The target is an acyl carrier protein from Lentisphaerota.

Target sequence: MTREEIMEAVNATFVEMLEVPREELSPEKEIFKDLGLDSLDMVDLMIGLQRRFGVSLRQNEEIRKIVTLGDVYDFFVKMEAKMREQGIDTSKGLGAAAQEMEKKTESPGNPPDNPA

Starting nanobody, numbered sequentially like the target: QVQLVETGGGLVQAGGSLRLSCAASGRLSDFVVVAWFRQAPGTEREFVALILLNGYIDYADSVKGRFVISRDNDKNMAYLQMNSLKSEDTAIYYCGATSDRKRWYFESPEDYDYWGQGTQVTVSS

Predicted complex (target, then binder):
């Protein structure tokens, strides 16, 4: 996924789960201070992000450093970059890429059409 | 100033069950999150389970399917039902809480402002 695709997916989650107006979403906005959200809203956001990206965000210490919407974008960009460094195709989304990583470690005997 | 008091710890055989209770001296509904942590000798205090004011629940992977957290705001009580106990569950269990609605998530001890004294759980084989 490109950075722009990641940003659009994150923004869609804010709009769909938290009903934040799309025009309020910009990278410098602080989640609590500027977007007017609270910790209960963050639960809804985390559920939405996990579902959209097909990944678990629980027990991820890097999430606690998130302050702005830009930090959310950067978090998922870093996750995507780590998967690409391992030779995993992320063009179909991070969830599909995470599942492909599991196949690569569990069943290396599959007929490969794109070796890493 | 709210106090938290854990009860229900003790010695139990592997495969057994215990129910821990956390009593709050004030209104439990003032806390956005109530959680259980545990600390075994030589380790850091680790997350076990949390329950938010809106009913959202989460568990550490090591206890998922075996432990059940609940809260009863009318009684100012939170509970941890521990089933299928294993020797690695041996620890001091702590109830933690915070009313701060401006935090991203709640899986670290630094996320909590109030703690009980802890209750010992010992699982024998």
């Amino acid at each position: 996924m490109t950075r722009e695709e990641i940003m659009e997916a994150v923004n869609a989650t804010f709009v769909e789960m938290l009903e934040v107006p799309r025009e309020e979403l910009s990278p410098e906005k602080e989640i609590f201070k500027d977007l007017g959200l609270d910790s209960l809203d963050m639960v809804d956001l985390m559920i939405g992000l996990q579902r959209r990206f097909g990944v678990s965000l629980r027990q991820n210490e890097e999430i606690r450093k998130i302050v702005t919407l830009g930090d959310v974008y950067d978090f998922f960009v870093k996750m995507e970059a780590k998967m690409r460094e391992q030779g995993i195709d992320t063009s179909k989304g991070l969830g599909a890429a995470a599942q492909e990583m599991e196949k690569k470690t569990e069943s290396p005997g599959n007929p490969p059409d794109n070796p890493a | 100033q709210v106090q938290l008091v854990e009860t229900g710890g003790g010695l139990v055989q592997a495969g057994g069950s215990l129910r821990l209770s956390c009593a709050a001296s004030g209104r439990l509904s003032d806390f956005v999150v109530v959680a259980w942590f545990r600390q075994a000798p030589g380790t850091e205090r680790e997350f076990v389970a949390l329950i938010l004011l809106n009913g959202y629940i989460d568990y550490a992977d090591s206890v998922k399917g075996r432990f059940v957290i609940s809260r009863d705001n009318d009684k100012n009580m939170a509970y941890l039902q521990m089933n299928s106990l294993k020797s690695e569950d041996t620890a001091i269990y702590y109830c933690g809480a915070t009313s701060d609605r401006k935090r991203w998530y709640f899986e670290s001890p630094e996320d909590y402002d109030y703690w009980g004294q802890g209750t010992q759980v010992t699982v024998s084989s």

All structures here are computed, and each change in binding is a prediction rather than a measurement.

## Candidate 1

Arg101Lys/Lys102Val/Phe106Leu is predicted to bind worse than the starting design, which remains the reference. In the binder's CDR3, Arg101 forms a salt bridge with target Asp38, Lys102 lies against target Phe32, and Phe106 against target Ser39. The variant has no reliable pose, but shortening all three side chains may loosen this patch.

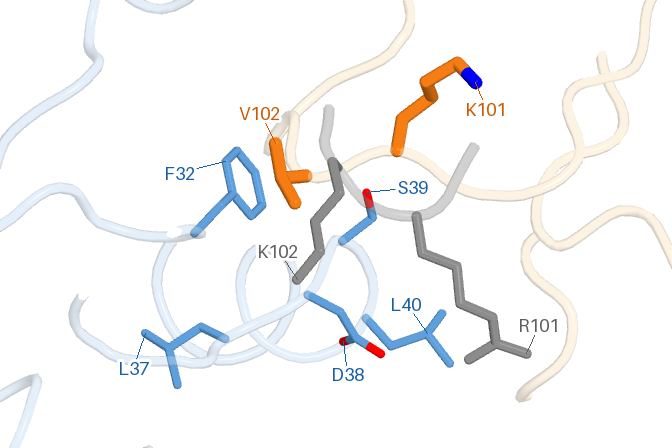
Lys102Val and Arg101Lys overlaid on the reference pose near target Phe32, Asp38 and Ser39, with old side chains gray, new ones orange and target residues blue. Here and below, any dashes link polar atoms that lie close in one sampled model; some don't hold up in repeat predictions, and the text doesn't count them.

## Candidate 2

Leu52Pro/Arg103Lys/Ser108Thr scores below the reference. Leu52, in CDR2, covers target Leu40 and Val43, while Arg103 bonds to target Ser39 through its backbone and Ser108 only grazes target Arg64. The new contacts are uncertain. Proline could remove hydrophobic cover and distort the strand.

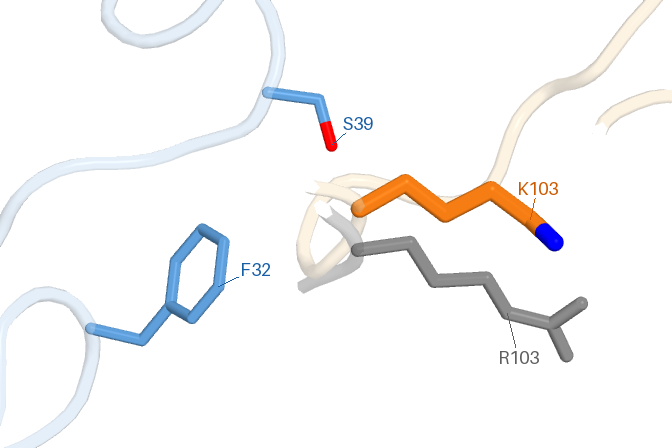
Arg103Lys beside target Phe32 and Ser39.

## Candidate 3

With Tyr56Ser/Tyr105Asp/Glu107Leu, the modelled interface deteriorates. The reference's Tyr56 rests on target Val43 and Ile47, and its Tyr105 on target Arg64. Tyr105 and Glu107 also hydrogen-bond to the target backbone at Asn60 and Gln59, respectively. No dependable pose emerges, plausibly because two rings and their packing are removed together.

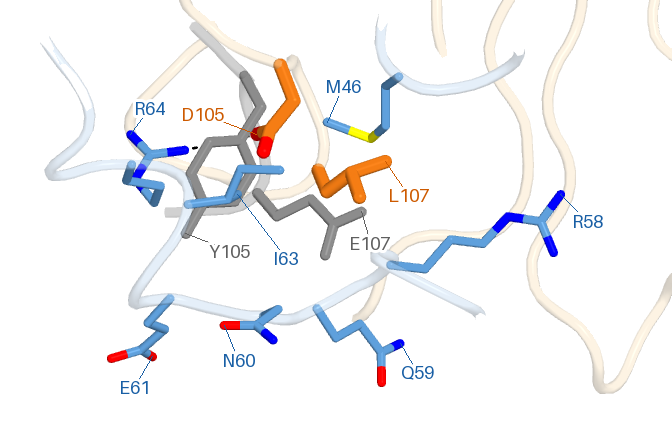
Tyr105Asp and Glu107Leu near target Gln59, Asn60 and Arg64.

## Candidate 4

Asn54Trp/Tyr59Phe is predicted to weaken binding. Binder Asn54 sits against target Leu40, where tryptophan may be too bulky. Binder Tyr59 bonds to target Arg58 through its backbone, which phenylalanine could also do. The variant cannot be placed with confidence, so crowding is only a guess.

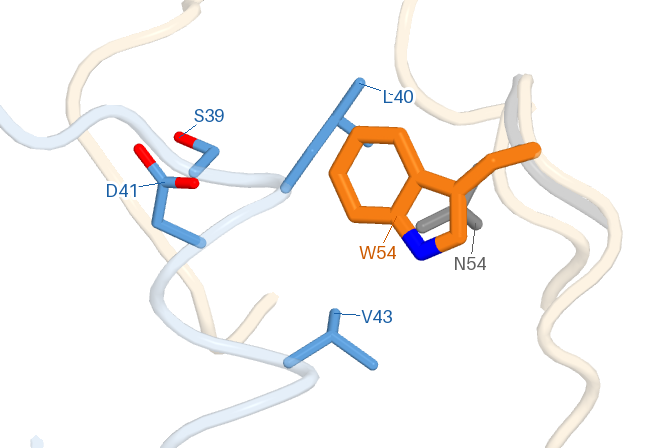
Asn54Trp overlaid on the reference pose near target Leu40, Asp41 and Val43.

## Candidate 5

Asn54His/Tyr105Trp is predicted to bind better and becomes the reference. His54 keeps the contact with target Leu40 and adds hydrogen bonds to that residue's backbone and to target Asp44. A compact polar ring seems to suit this meeting of hydrophobic and acidic surface. Trp105 gives up tyrosine's bond to target Asn60 but spreads over target Ile63 as well as Arg64. Either edit could account for the gain.

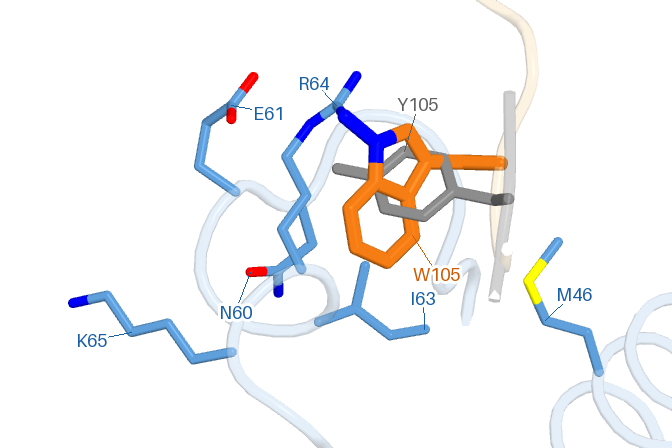
Tyr105Trp beside target Asn60, Ile63 and Arg64.

## Candidate 6

Ile57Ser/Arg101Lys/Glu107Thr ranks lower than the new reference, and its pose is unresolved. Binder Ile57 has no steady target contact, but Arg101 pairs with target Asp38, and Glu107 now pairs with target Arg58. Threonine cannot form that salt bridge, and lysine keeps arginine's charge without its broad hydrogen-bonding tip. Both changes could contribute.

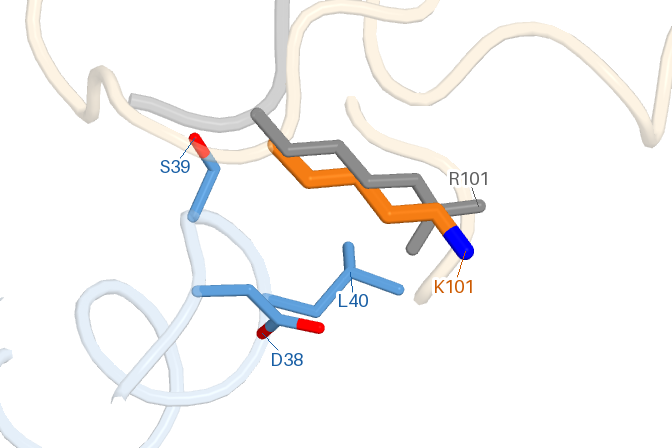
Arg101Lys near target Asp38, Ser39 and Leu40.

## Candidate 7

Tyr56Gly/Tyr59Arg scores below the reference. Glycine leaves no side chain to cover target Val43 and Ile47. Binder Tyr59 only brushes target Arg58, and an arginine there could bring like charges together. Both explanations are tentative, since the variant has no clear placement.

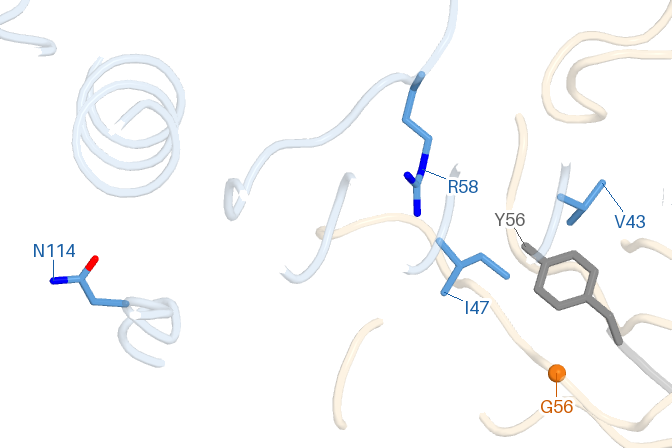
Tyr56Gly near target Val43, Ile47 and Arg58.

## Candidate 8

Arg103Gln/Trp105Glu is predicted to bind far worse. No reliable pose is available, but Trp105Glu is the likelier cause, as it replaces the broad ring on target Ile63 and Arg64 with a small charged group. Binder Arg103 bonds to target Ser39 through backbone atoms that glutamine also has.

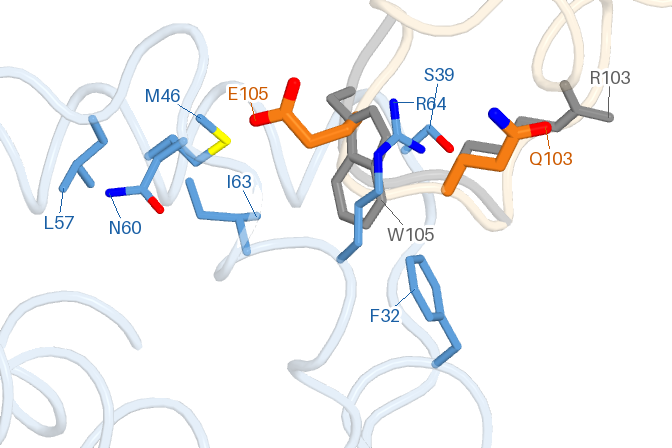
Trp105Glu and Arg103Gln near target Ser39, Ile63 and Arg64.

## Candidate 9

The modelled interface deteriorates with Ile57Ser/Arg103Gly, and the pose becomes uncertain. Neither original side chain has a steady hold on the target, so the contacts do not explain the result. Glycine may make CDR3 too flexible to keep its backbone bond to target Ser39.

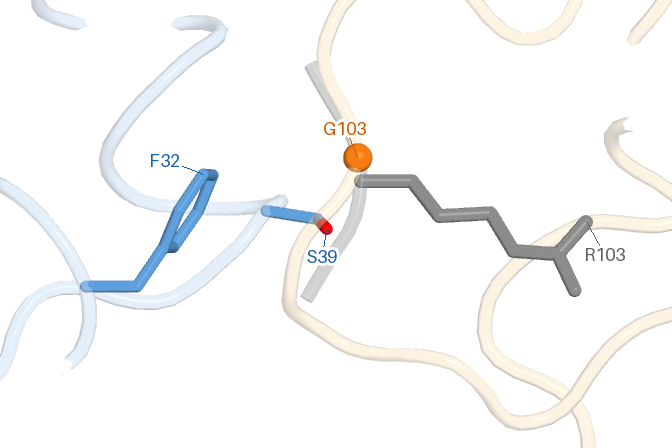
Arg103Gly beside target Phe32 and Ser39.

## Candidate 10

Tyr56Ser/Asp58Thr/Arg103Gly ranks far lower than the reference. The edits remove the binder's ring on target Val43 and Ile47 and the charge that pairs with target Arg58, while again putting glycine in CDR3. These costs may add up, though there is no trustworthy pose to check.

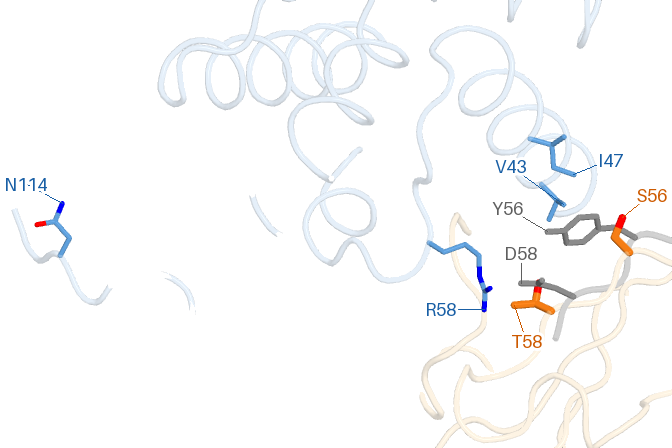
Tyr56Ser and Asp58Thr near target Val43, Ile47 and Arg58.

## Candidate 11

Tyr56Val/Asp100Asn/Asp111Tyr leaves predicted binding about level and is not carried forward. Val56 still reaches target Ile47, though no longer Val43. Asn100 only skims target Ser39, where Asp100 made a backbone hydrogen bond, and Tyr111 finds no steady contact to replace the salt bridge with target Arg64. These lost contacts appear dispensable, and a smaller hydrophobic residue may suffice at binder position 56.

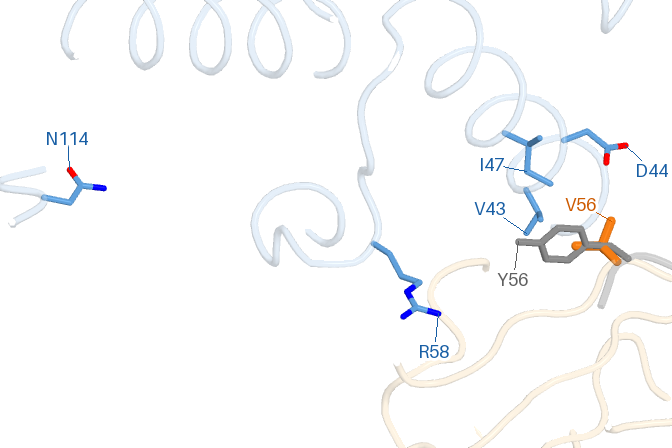
Tyr56Val near target Val43 and Ile47.

## Candidate 12

Arg103Gln/Trp104Leu/Glu107Arg is predicted to strengthen binding and takes over as the reference. Gln103 preserves the backbone bond to target Ser39, which supports blaming Trp105Glu in candidate 8. Leu104 occupies the hydrophobic pocket of target Phe32, Met42, Ile63 and Ile66, without tryptophan's contact with Ile31 or its bond to the Ile66 backbone. Arg107 lies against target Gln59, replacing the salt bridge to Arg58.

Elsewhere, binder Trp105 gains contact with target Asn60 and Glu61, and binder Tyr56 with target Arg58. The smaller leucine may let the loop settle more closely, but no edit is isolated.

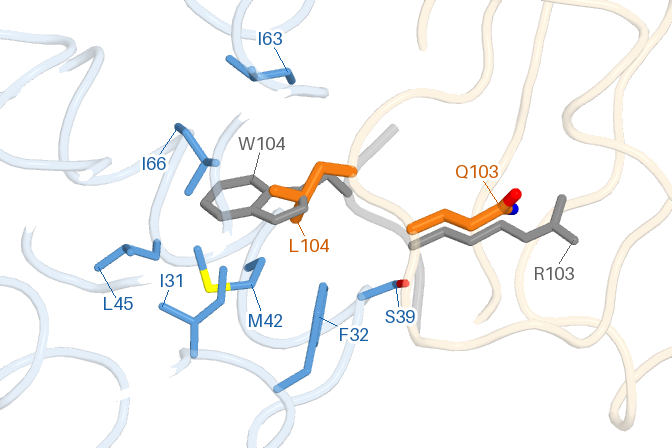
Trp104Leu and Arg103Gln among target Phe32, Ser39, Met42, Ile63 and Ile66.

## Candidate 13

Asp58Glu/Lys102Arg/Ser108Arg scores far above the reference and replaces it. Binder Asp58 had drifted to the edge of contact with target Arg58, and the longer glutamate restores packing and a salt bridge. Arg102 keeps lysine's contacts with target Phe32 and Ser39. Arg108 packs against target Arg64, which serine hardly reached, despite their like charges.

Binder His54 loses contact with target Val43, Tyr56 with target Arg58, and Asp111 its salt bridge to target Arg64. Longer reach at 58 and 108 may outweigh those losses, although the edits share the credit.

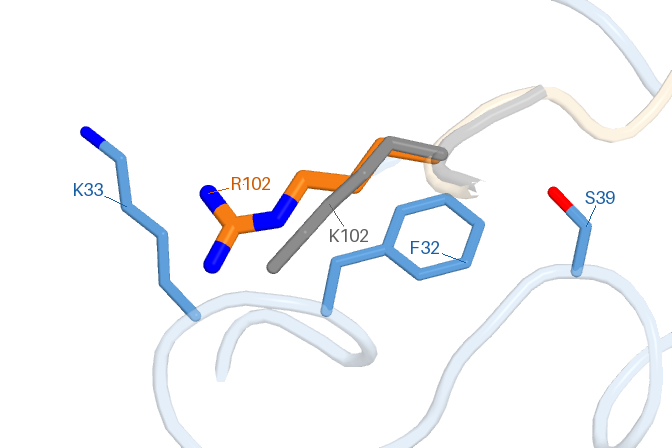
Lys102Arg beside target Phe32, Lys33 and Ser39.

## Candidate 14

Leu52Trp/Leu53Phe/Leu104Asn is predicted to weaken binding greatly, and no convincing pose emerges. Asparagine would put a polar amide where Leu104 meets target Phe32, Met42, Met46 and Ile66. Larger rings at binder positions 52 and 53 could also crowd target Leu40, which Leu52 covers and Leu53 just reaches.

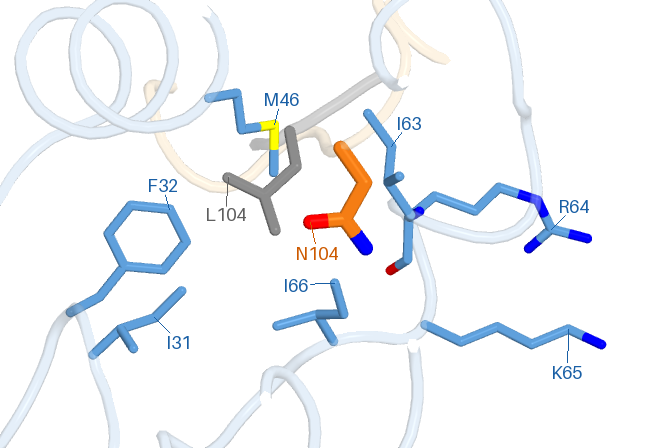
Leu104Asn overlaid on the reference pose near target Phe32, Met46 and Ile66.

## Candidate 15

Val32Ile/Leu104Phe/Arg108Lys ranks far lower. In CDR1, Ile32 touches target Leu40 as valine did. Phe104 keeps target Phe32 and Met42 but exchanges Met46 and Ile66 for Ile63, while Lys108 stays on target Arg64 and adds a salt bridge to Glu61. Binder Asp100 and Trp105 gain backbone bonds to target Ser39 and Arg58, respectively, and His54 loses its bond to the target's Leu40 backbone.

The contacts do not readily explain so large a drop. Phenylalanine may fit the pocket less well than leucine, or isoleucine may displace neighbouring His54.

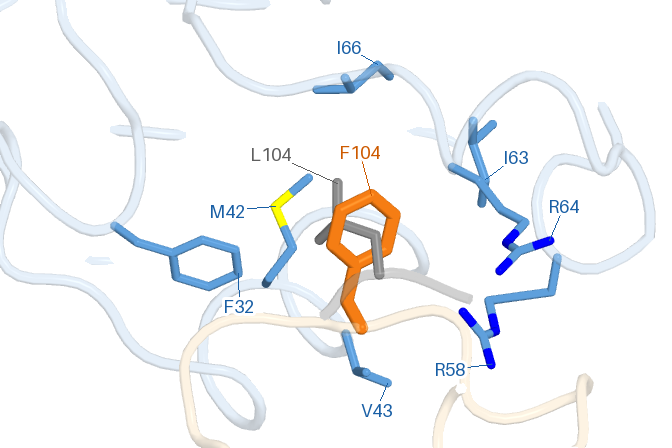
Leu104Phe among target Phe32, Met42, Ile63 and Ile66.

## Candidate 16

Val32Ile/Arg101Ile is predicted to bind far worse, with no well-defined pose. Isoleucine at binder position 101 cannot form the salt bridge to target Asp38, a plausible cause. However, Val32Ile, beside target Leu40, appears in both this large drop and the previous one, so it may contribute too.

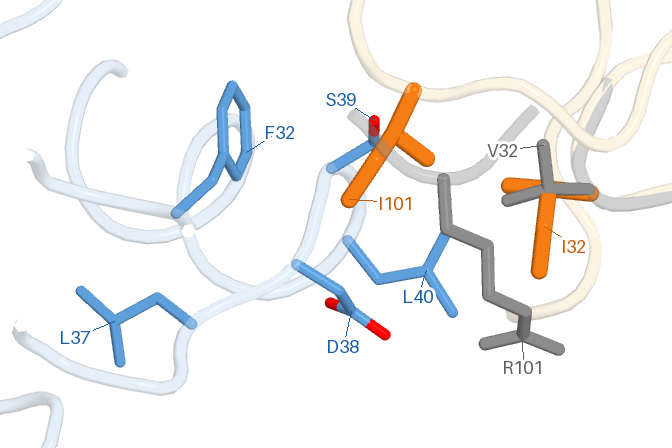
Arg101Ile and Val32Ile overlaid on the reference pose near target Asp38, Ser39 and Leu40.

## The final design

Candidate 13 is the best overall, with a confidently modelled interface and far better predicted binding than the start. It carries Asn54His/Asp58Glu/Lys102Arg/Arg103Gln/Trp104Leu/Tyr105Trp/Glu107Arg/Ser108Arg.

Final sequence: QVQLVETGGGLVQAGGSLRLSCAASGRLSDFVVVAWFRQAPGTEREFVALILLHGYIEYADSVKGRFVISRDNDKNMAYLQMNSLKSEDTAIYYCGATSDRRQLWFRRPEDYDYWGQGTQVTVSS

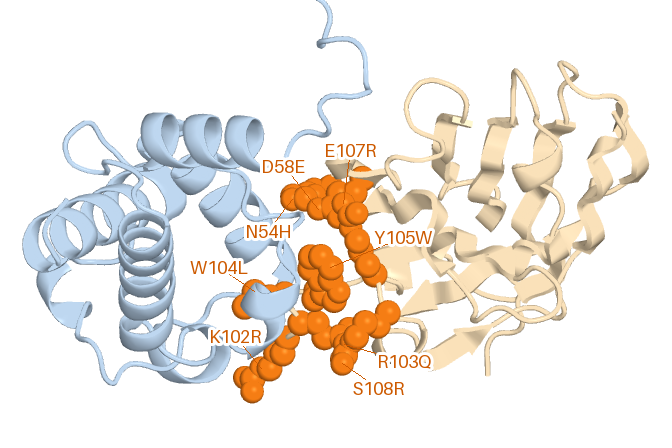
The final complex, with the target pale blue, the binder pale orange and side chains that differ from the start as orange spheres.

## What this target favors

The predictions favor a hydrophobic anchor in CDR3, with leucine at binder position 104 in the pocket of target Phe32, Met42, Met46 and Ile66, and tryptophan at 105 across target Gln59, Asn60, Glu61, Ile63 and Arg64. Arginine at 101 pairs with target Asp38, the binder backbone from 101 to 103 holds target Ser39, and arginines at 102 and 108 lie against target Phe32 and Arg64.

On the helix bearing target Leu40, Val43 and Ile47, the predictions favor the binder's Val32, Leu52 and a hydrophobic residue at 56. Histidine at 54 adds a bond to target Asp44, and glutamate at 58 reaches target Arg58.

Since edits always came in groups, the cautions are inferences. The predictions argue against polar or acidic replacements at binder positions 104 and 105, phenylalanine at 104, replacing Arg101, glycine at 103, serine or glycine at 56, proline at 52, and extra bulk at 32 or 52 or a tryptophan at 54.